# Substitutions in a nanobody against a Streptosporangium recombinase

The target is a recombinase family protein, possibly just one domain of it, from an unclassified Streptosporangium. The site is a largely helical surface where hydrophobic side chains lie among charged ones, with loops alongside.

Target sequence: MRRTIAYARVSTRDQNPQLQLDALAEDGYDVLVQEKISSRLRGDRPEFAAALASLRPGDTLKFWKSDRWGRSAAHVLTVVTELRERGVKVVSLAENFDLDTKEGRFMFAVLAAAAEYELVAHGAARRAPG

Starting nanobody (VHH, 122 residues): QVQLVETGGGLVQAGGSLRLSCAASGNTFIILGMGWYRQAPGKQRELVAAILVNGRTDYADSVQGRFTISRDNAKNAVYLQMNSLTPEDTAVYFCNAVALTPGPGFTLEFYWGQGTQVTVSS

The predicted pose of the binder on its target:
Amino acid sequence: MRRTIAYARVSTRDQNPQLQLDALAEDGYDVLVQEKISSRLRGDRPEFAAALASLRPGDTLKFWKSDRWGRSAAHVLTVVTELRERGVKVVSLAENFDLDTKEGRFMFAVLAAAAEYELVAHGAARRAPG
Amino acid sequence: QVQLVETGGGLVQAGGSLRLSCAASGNTFIILGMGWYRQAPGKQRELVAAILVNGRTDYADSVQGRFTISRDNAKNAVYLQMNSLTPEDTAVYFCNAVALTPGPGFTLEFYWGQGTQVTVSS
Repeated sequence: MRRTIAYARVSTRDQNPQLQLDALAEDGYDVLVQEKISSRLRGDRPEFAAALASLRPGDTLKFWKSDRWGRSAAHVLTVVTELRERGVKVVSLAENFDLDTKEGRFMFAVLAAAAEYELVAHGAARRAPG
Repeated sequence: QVQLVETGGGLVQAGGSLRLSCAASGNTFIILGMGWYRQAPGKQRELVAAILVNGRTDYADSVQGRFTISRDNAKNAVYLQMNSLTPEDTAVYFCNAVALTPGPGFTLEFYWGQGTQVTVSS
């Protein structure tokens, strides 16, 4: 009983809201979870949180780009790492998180390096990770 | 926005060497990594070598031991020393950079050069 859950965040202000949805549909999923956040840039993501909570080992979380839910490199890395430890596959259409490819391993290494950079630079500036 | 300027391509005999250079310019970006991809006619683009802001490097298996990537942090420049070249290395080589874009939220941007031809004759 392995499921692919796609997550999308769109608003009525997006110039091409259907582009994200079309890309996800073309790539394929079993369940689509949409976030309806019309005006807030830093608001809660209750539908994302619900999607995360529902994922089981063997499931796949799919999204167009990590900036649909991520607040920082450290936040994205934390979520991706926790899902991977839980046995959940993570697929981004714009970022390659497929660790079976060199490109995916490179993307993961970029996120790790960015998180280390943010910790050193932003820790000195007293900014908390999200 | 980041602009990538590539130099160093050309024609070389098999067994020879070339050095590719790429410099990133632009304001208010943090370059997280730079590297080289290549694309031969009729083939998919592949990662050749990359170097991250923390100094970590990665190489394609086909170039391991023959190519060396290095970086000049002060110039945001990356270099690819290519030794023991074979005709199979013939391709267009593209410089790539991954940067954090300042602004609200979290955004990674990917930048590509226009490419430089490397041709290795037998």

Every structure and binding outcome here is computed, not measured. Numbering is sequential along each chain rather than following an antibody scheme, and both chains have a Phe106.

At the start, the binder's CDR1 and CDR2 lie along a target helix that runs from Lys102 past Tyr117, while CDR3 also reaches the target's Arg71 to Val76 region. Each variant is built on, and compared with, the best design so far, called the working design.

## 1. p.Phe106His

With p.Phe106His on the binder, predicted affinity decreases relative to the working design. This CDR3 phenylalanine rests against the target's Arg71, Ser72, Ala73 and Val76, whereas the histidine variant cannot be placed reliably on the target. A smaller, more polar ring probably suits this patch less well. Phe106 stays.

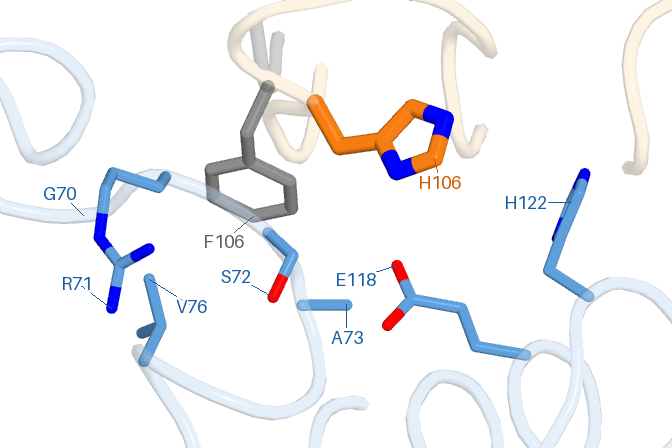
Binder p.Phe106His, with the old side chain gray, the new one orange and target residues, including Arg71, Ser72, Ala73 and Val76, blue. The close-ups each come from a single predicted structure, whose polar contacts are dashed; only those that persist from model to model count as bonds in the text.

## 2. p.Leu52Ile and p.Val98Ile

Assuming the binder acquires p.Leu52Ile and p.Val98Ile, the complex is predicted to be more stable. In CDR2, Ile52 keeps the target's Phe106 and Ala109 but loses Val110 in this model. In CDR3, the longer Ile98 keeps Val110 and adds the target's Phe106. Framework Leu47 also meets the target's Lys102 and Phe106.

Fuller burial of the target's aromatic ring is a plausible reason, though neither substitution can be credited alone. Both enter the working design.

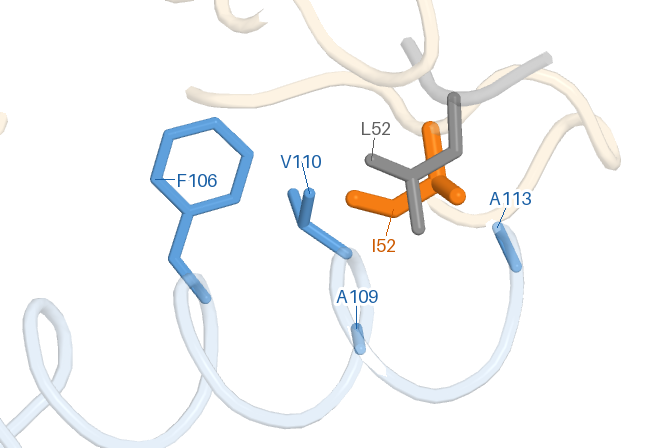
Binder p.Leu52Ile beside target Phe106, Ala109, Val110 and Ala113.

## 3. p.Leu100Glu and p.Leu108Phe

Should p.Leu100Glu and p.Leu108Phe be adopted, the target is expected to be held more weakly. In CDR3, Leu100 lies against the target's Tyr117, while its replacement puts a negative charge near Glu118. Phe108 exchanges a backbone hydrogen bond to the target's Lys65 for contact with Ala73, Leu111 and Ala114.

Binder Tyr37 gains the target's Glu103, but binder Asp61 loses its salt bridge to Lys102. Repulsion and lost polar bonds may outweigh the new packing. Neither substitution is kept.

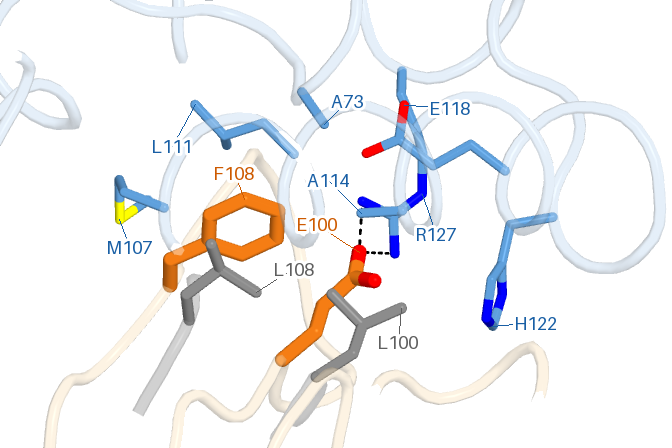
Binder p.Leu108Phe and p.Leu100Glu with target Ala73, Leu111, Ala114 and Glu118.

## 4. p.Gly33Lys

The p.Gly33Lys variant has much lower predicted affinity than the working design. Gly33 in CDR1 only grazes the target's Phe106 and Val110, and lysine presses against both. Nearby contacts shuffle: binder Ile98 trades the target's Phe106 for Met107, Asp58 picks up that ring, and Leu47 loses Lys102. A long, charged side chain probably crowds this hydrophobic spot, so glycine remains.

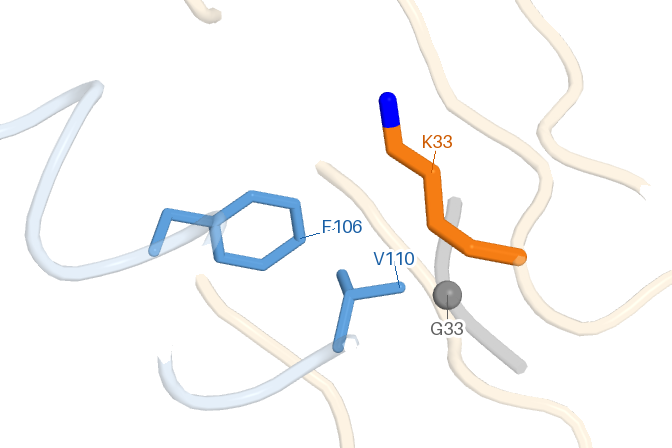
Binder p.Gly33Lys next to target Phe106 and Val110.

## 5. p.Ile52Tyr

If the binder acquires p.Ile52Tyr, the modelled complex is far less stable. Ile52 sits against the target's Phe106 and Ala109, but with tyrosine no dependable binding arrangement emerges. The large, rigid ring may simply not fit against the helix. Ile52 is retained.

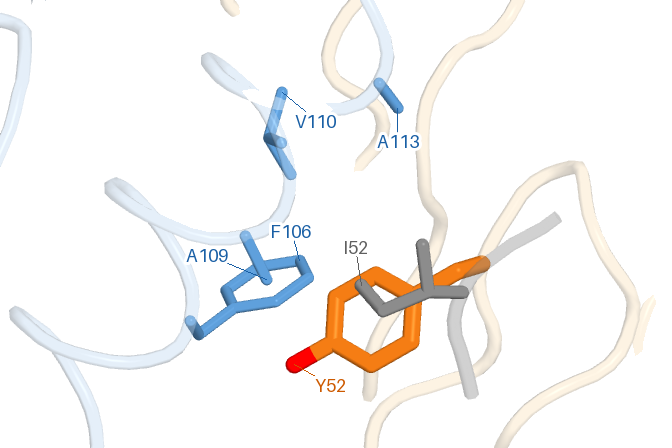
Binder p.Ile52Tyr facing target Phe106, Ala109, Val110 and Ala113.

## 6. p.Leu32Ile

Should p.Leu32Ile be adopted, the predicted hold on the target weakens. Leu32 in CDR1 spans the target's Val110 and Ala114, whereas isoleucine reaches only Ala114. The salt bridge from binder Asp58 to target Lys102 also disappears. These isomers are similarly hydrophobic, so shape is the likely issue: isoleucine branches closer to the backbone. Leucine stays.

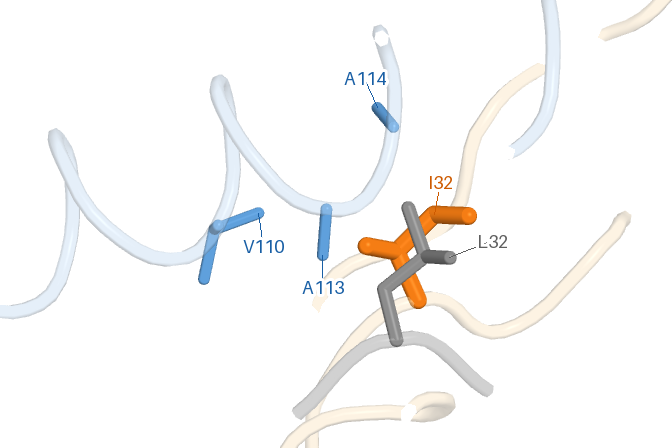
Binder p.Leu32Ile near target Val110, Ala113 and Ala114.

## 7. p.Asp58Phe

With p.Asp58Phe, predicted affinity rises above that of the working design. This CDR2 position gives up its salt bridge to the target's Lys102, and the new ring settles against the target's Arg105, Phe106 and Ala109. Binder Leu47 loses its contact with the target's Phe106.

Exposed salt bridges compete with water, so burying nonpolar surface is plausibly the better trade, especially as binder Asp61 still pairs with Lys102. Phe58 joins the working design.

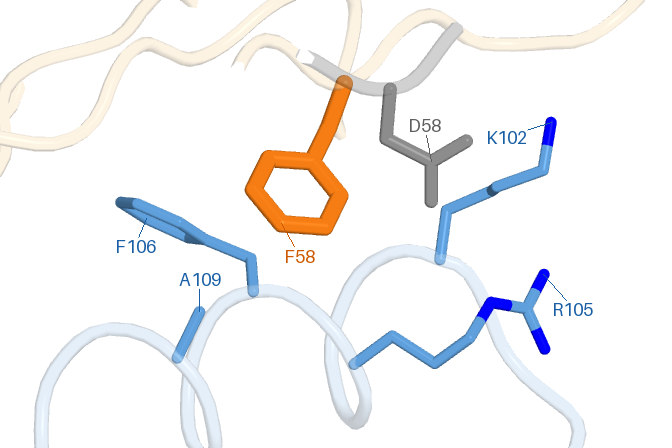
Binder p.Asp58Phe among target Lys102, Arg105, Phe106 and Ala109.

## 8. p.Ile52Met and p.Phe106Ile

Assuming the binder takes on p.Ile52Met and p.Phe106Ile, the complex is expected to be less stable. Met52 touches the target's Phe106, Ala109 and Val110, as Ile52 does in the current model. Ile106 keeps the target's Ser72 and Ala73 but loses Asp67, Arg71 and Val76, while binder Leu108 gains Val110. Losing the broad ring looks the likelier cause, although methionine could contribute. Both are dropped.

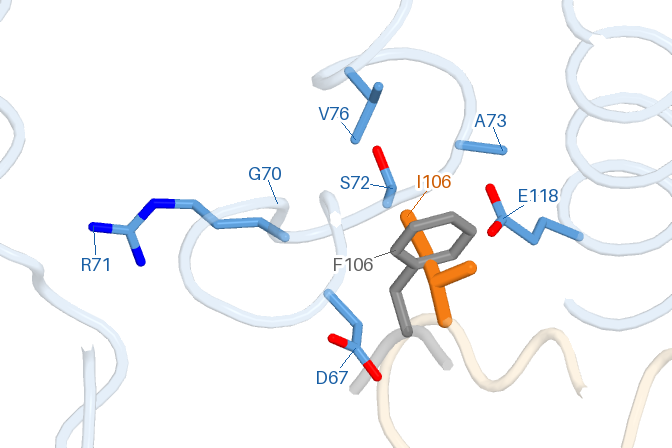
Binder p.Phe106Ile with target Asp67, Arg71, Ser72, Ala73 and Val76.

## 9. p.Leu32Thr and p.Phe106Gly

Should p.Leu32Thr and p.Phe106Gly be adopted, the target is predicted to be held less tightly. Thr32 keeps the target's Ala114 but falls short of Val110 and Ala113. Gly106 merely brushes the target's Arg71, Ser72 and Glu118.

Binder Leu100 gains the target's Ala114, and Leu108 gains Val110 and Leu111, apparently without making up for the lost side-chain bulk. The share of each substitution is unclear, and neither is kept.

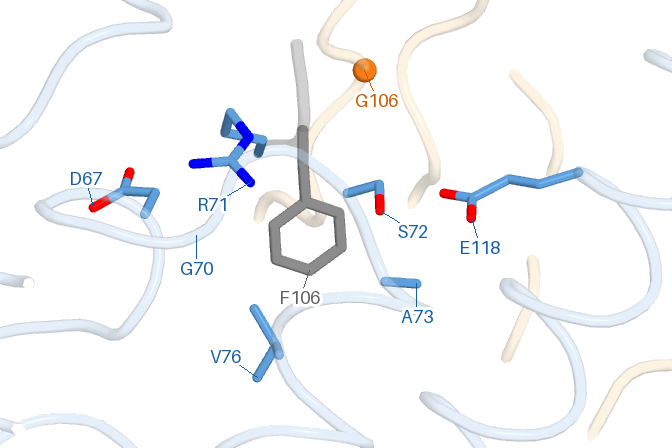
Binder p.Phe106Gly beside target Arg71, Ser72, Ala73, Val76 and Glu118.

## 10. p.Thr107Asn

The p.Thr107Asn variant roughly matches the working design in predicted affinity. Either side chain at this CDR3 position makes only glancing contact with the target's Asp67, which may explain why one small polar residue can stand in for another. Binder Leu108 gains the target's Leu111 without evident benefit. Thr107 remains.

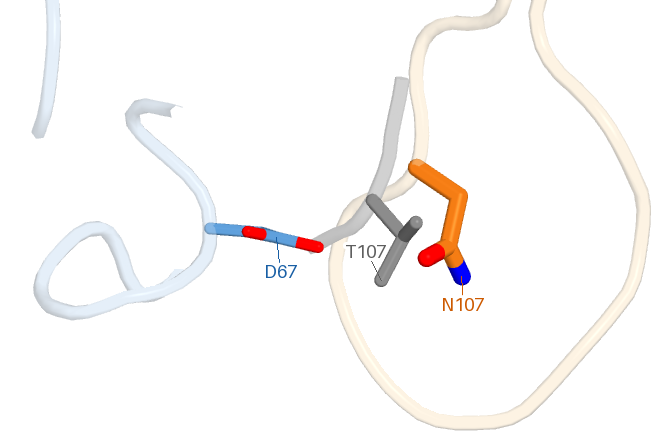
Binder p.Thr107Asn near target Asp67.

## 11. p.Ile52Thr

If the binder acquires p.Ile52Thr, the modelled complex is about as stable as before. Threonine keeps the target's Phe106 and Ala109 and loses Val110. It shares isoleucine's branching near the backbone, so, given the tyrosine result, a compact shape may matter more here than maximum hydrophobicity. The working design keeps Ile52.

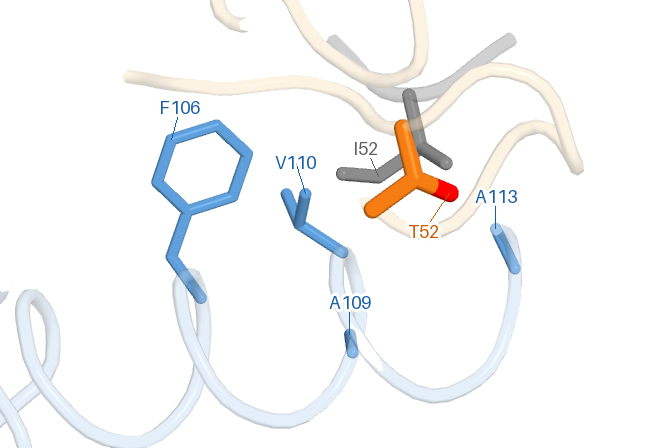
Binder p.Ile52Thr against target Phe106, Ala109, Val110 and Ala113.

## 12. p.Ala50Phe

Should p.Ala50Phe be adopted, the predicted hold on the target becomes much weaker. Both residues at this CDR2 position touch the target's Phe106, but with the ring present, binder Leu47 loses Lys102 and Ile52 loses Ala109. Alanine probably leaves just enough room, and phenylalanine wedges the neighbouring surfaces apart. Ala50 stays.

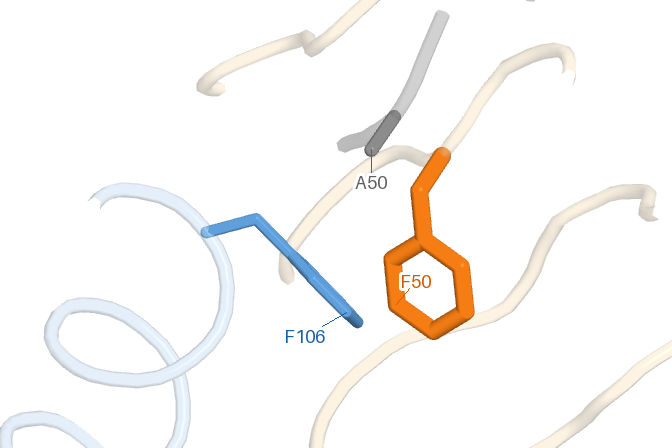
Binder p.Ala50Phe opposite target Phe106.

## 13. p.Phe110Tyr

With p.Phe110Tyr, predicted affinity is about level with the working design. Phe110 in CDR3 contacts the target's Lys65, Glu95 and Met107. Tyrosine keeps only Glu95 and forms a hydrogen bond to it. The polar gain and the packing loss seem to cancel, and phenylalanine is retained.

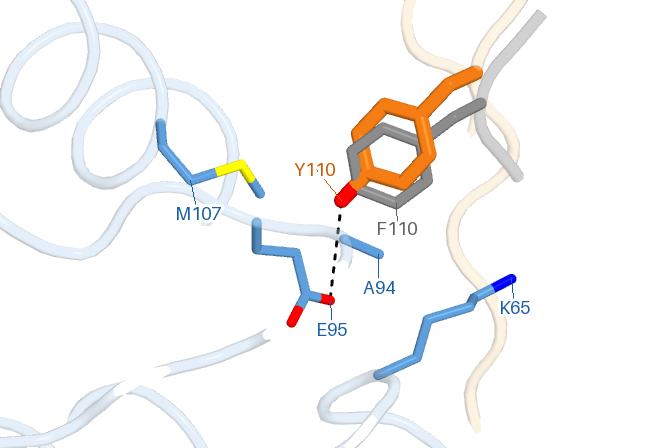
Binder p.Phe110Tyr with target Lys65, Ala94, Glu95 and Met107.

## 14. p.Ile30Trp and p.Ile52Lys

Assuming the binder acquires p.Ile30Trp and p.Ile52Lys, the complex is predicted to be far less stable. Ile30 in CDR1 normally meets the target's Tyr117, and Ile52 covers Phe106, Ala109 and Val110. The variant has no trustworthy placement, so its contacts cannot be read. A charge on the hydrophobic helix face, tryptophan's bulk, or both could be responsible. Neither goes forward.

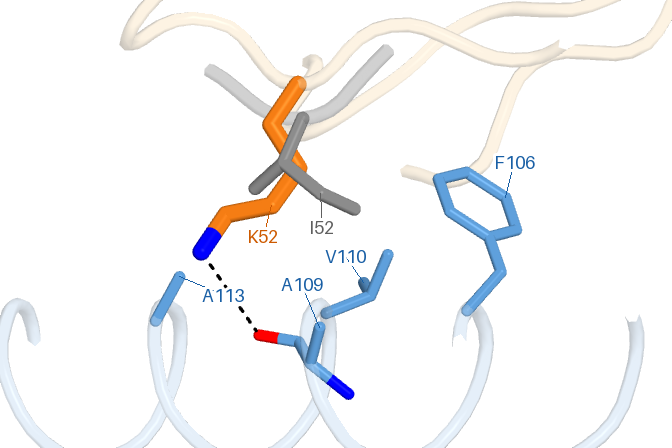
Binder p.Ile52Lys facing target Phe106, Ala109, Val110 and Ala113.

## 15. p.Thr101Arg

Should p.Thr101Arg be adopted, the target is expected to be held more tightly. Neither threonine nor arginine at this CDR3 position makes a persistent contact with the target, so the contacts do not explain the gain. An effect on loop shape or long-range electrostatics is possible but speculative. Arg101 enters the working design.

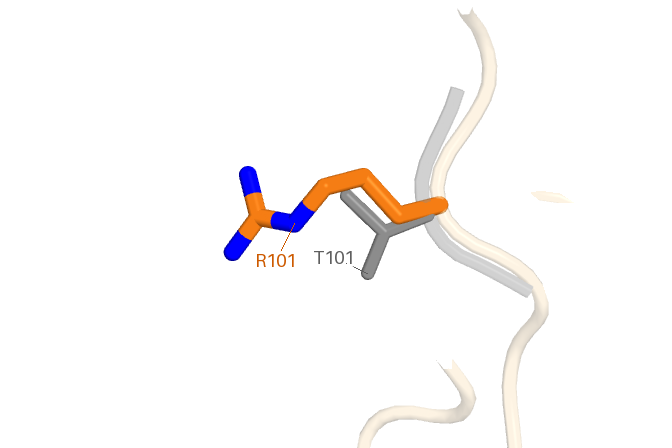
Binder p.Thr101Arg, with no target residue close enough to be drawn.

## 16. p.Ile52Met and p.Ile98Leu

The variant carrying p.Ile52Met and p.Ile98Leu has lower predicted affinity than the working design. Met52 preserves contact with the target's Phe106, Ala109 and Val110, and Leu98 adds Met107 to the target's Phe106 and Val110. Binder Leu108 gains Val110, while binder Phe106 loses Arg71.

The contacts offer no clear explanation, and touching more residues evidently need not mean fitting better. Both isoleucines stay.

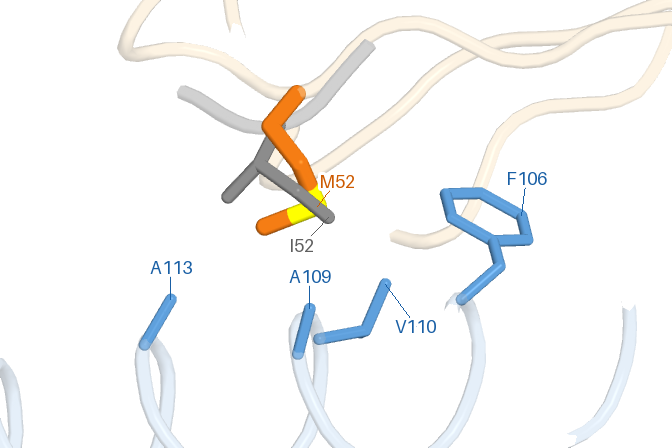
Binder p.Ile52Met beside target Phe106, Ala109, Val110 and Ala113.

## 17. p.Thr57Glu

If the binder acquires p.Thr57Glu, the modelled complex is roughly as stable as before. This CDR2 position has no lasting contact with the target in either form, which probably explains why it tolerates a charge. Thr57 is kept.

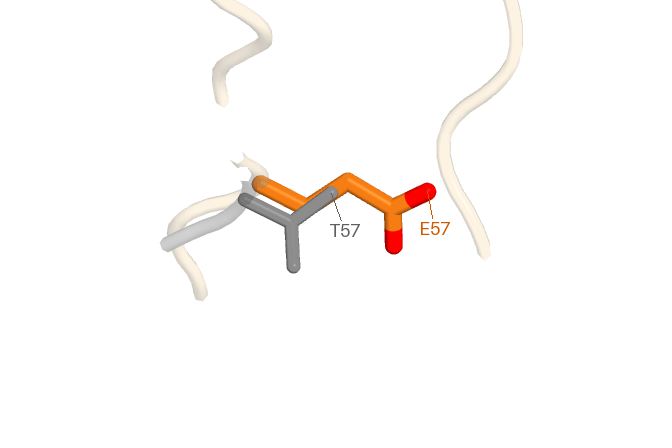
Binder p.Thr57Glu, with no target residue near enough to appear.

## 18. p.Ile30Pro and p.Phe106Asn

Should p.Ile30Pro and p.Phe106Asn be adopted, the target is predicted to be held more weakly. Pro30 still meets the target's Tyr117, but Asn106 only skims Asp67, leaving the Arg71 to Val76 patch. Binder Phe110 also loses the target's Lys65.

As in variant 9, binder Leu100 gains the target's Ala114, and Leu108 gains Val110 and Leu111. Loss of the ring is a likely cause, though proline could also alter CDR1. Neither substitution is kept.

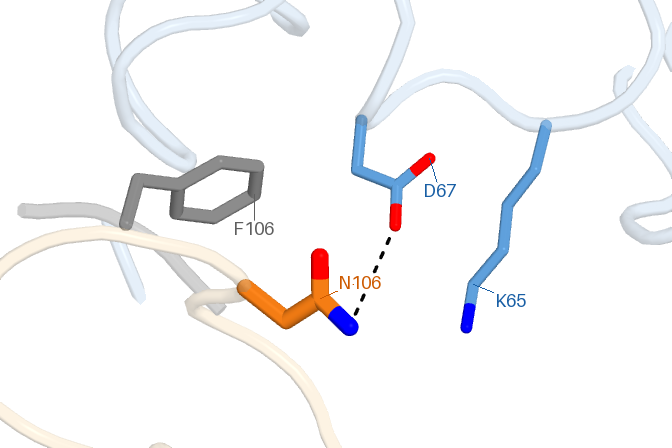
Binder p.Phe106Asn near target Lys65 and Asp67, with the old binder laid onto the new pose.

## The resulting design

The best design overall carries p.Leu52Ile, p.Asp58Phe, p.Val98Ile and p.Thr101Arg. It is predicted to bind far better than the starting nanobody, and its interface is modelled with confidence.

Final sequence: QVQLVETGGGLVQAGGSLRLSCAASGNTFIILGMGWYRQAPGKQRELVAAIIVNGRTFYADSVQGRFTISRDNAKNAVYLQMNSLTPEDTAVYFCNAIALRPGPGFTLEFYWGQGTQVTVSS

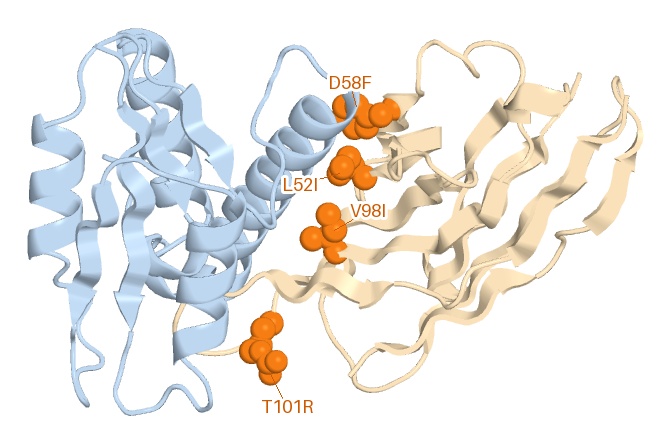
The whole final complex, with the target pale blue, the binder pale orange and side chains that differ from the start as orange spheres.

## What this target wants from a binder

The predictions favor close hydrophobic packing along the target's Phe106, Ala109 and Val110. On the binder, that means an aromatic ring at 58, a compact residue such as isoleucine or threonine at 52, and isoleucine at 98, whose benefit is seen only together with Ile52. Gly33 and Ala50 should stay small. Further along the helix, Leu32 covers the target's Val110, Ala113 and Ala114, while Ile30 and Leu100 meet Tyr117.

They also favor keeping binder Phe106 against the target's Asp67 and Arg71 to Val76 region, since every variant replacing it fares worse, although only histidine is tested alone. Binder position 110 accepts phenylalanine or tyrosine, and Arg101 helps for unexplained reasons. The favored design retains the binder's Asp61 salt bridge to Lys102 and backbone hydrogen bonds from Tyr59, Leu47 and Leu108 to the target's Lys102, Glu103 and Lys65, respectively.

The predictions argue against large rings at binder positions 50 and 52, lysine at 33 and isoleucine at 32. Less certainly, they also disfavor lysine at 52 and a negative charge at 100, close to the target's Glu118.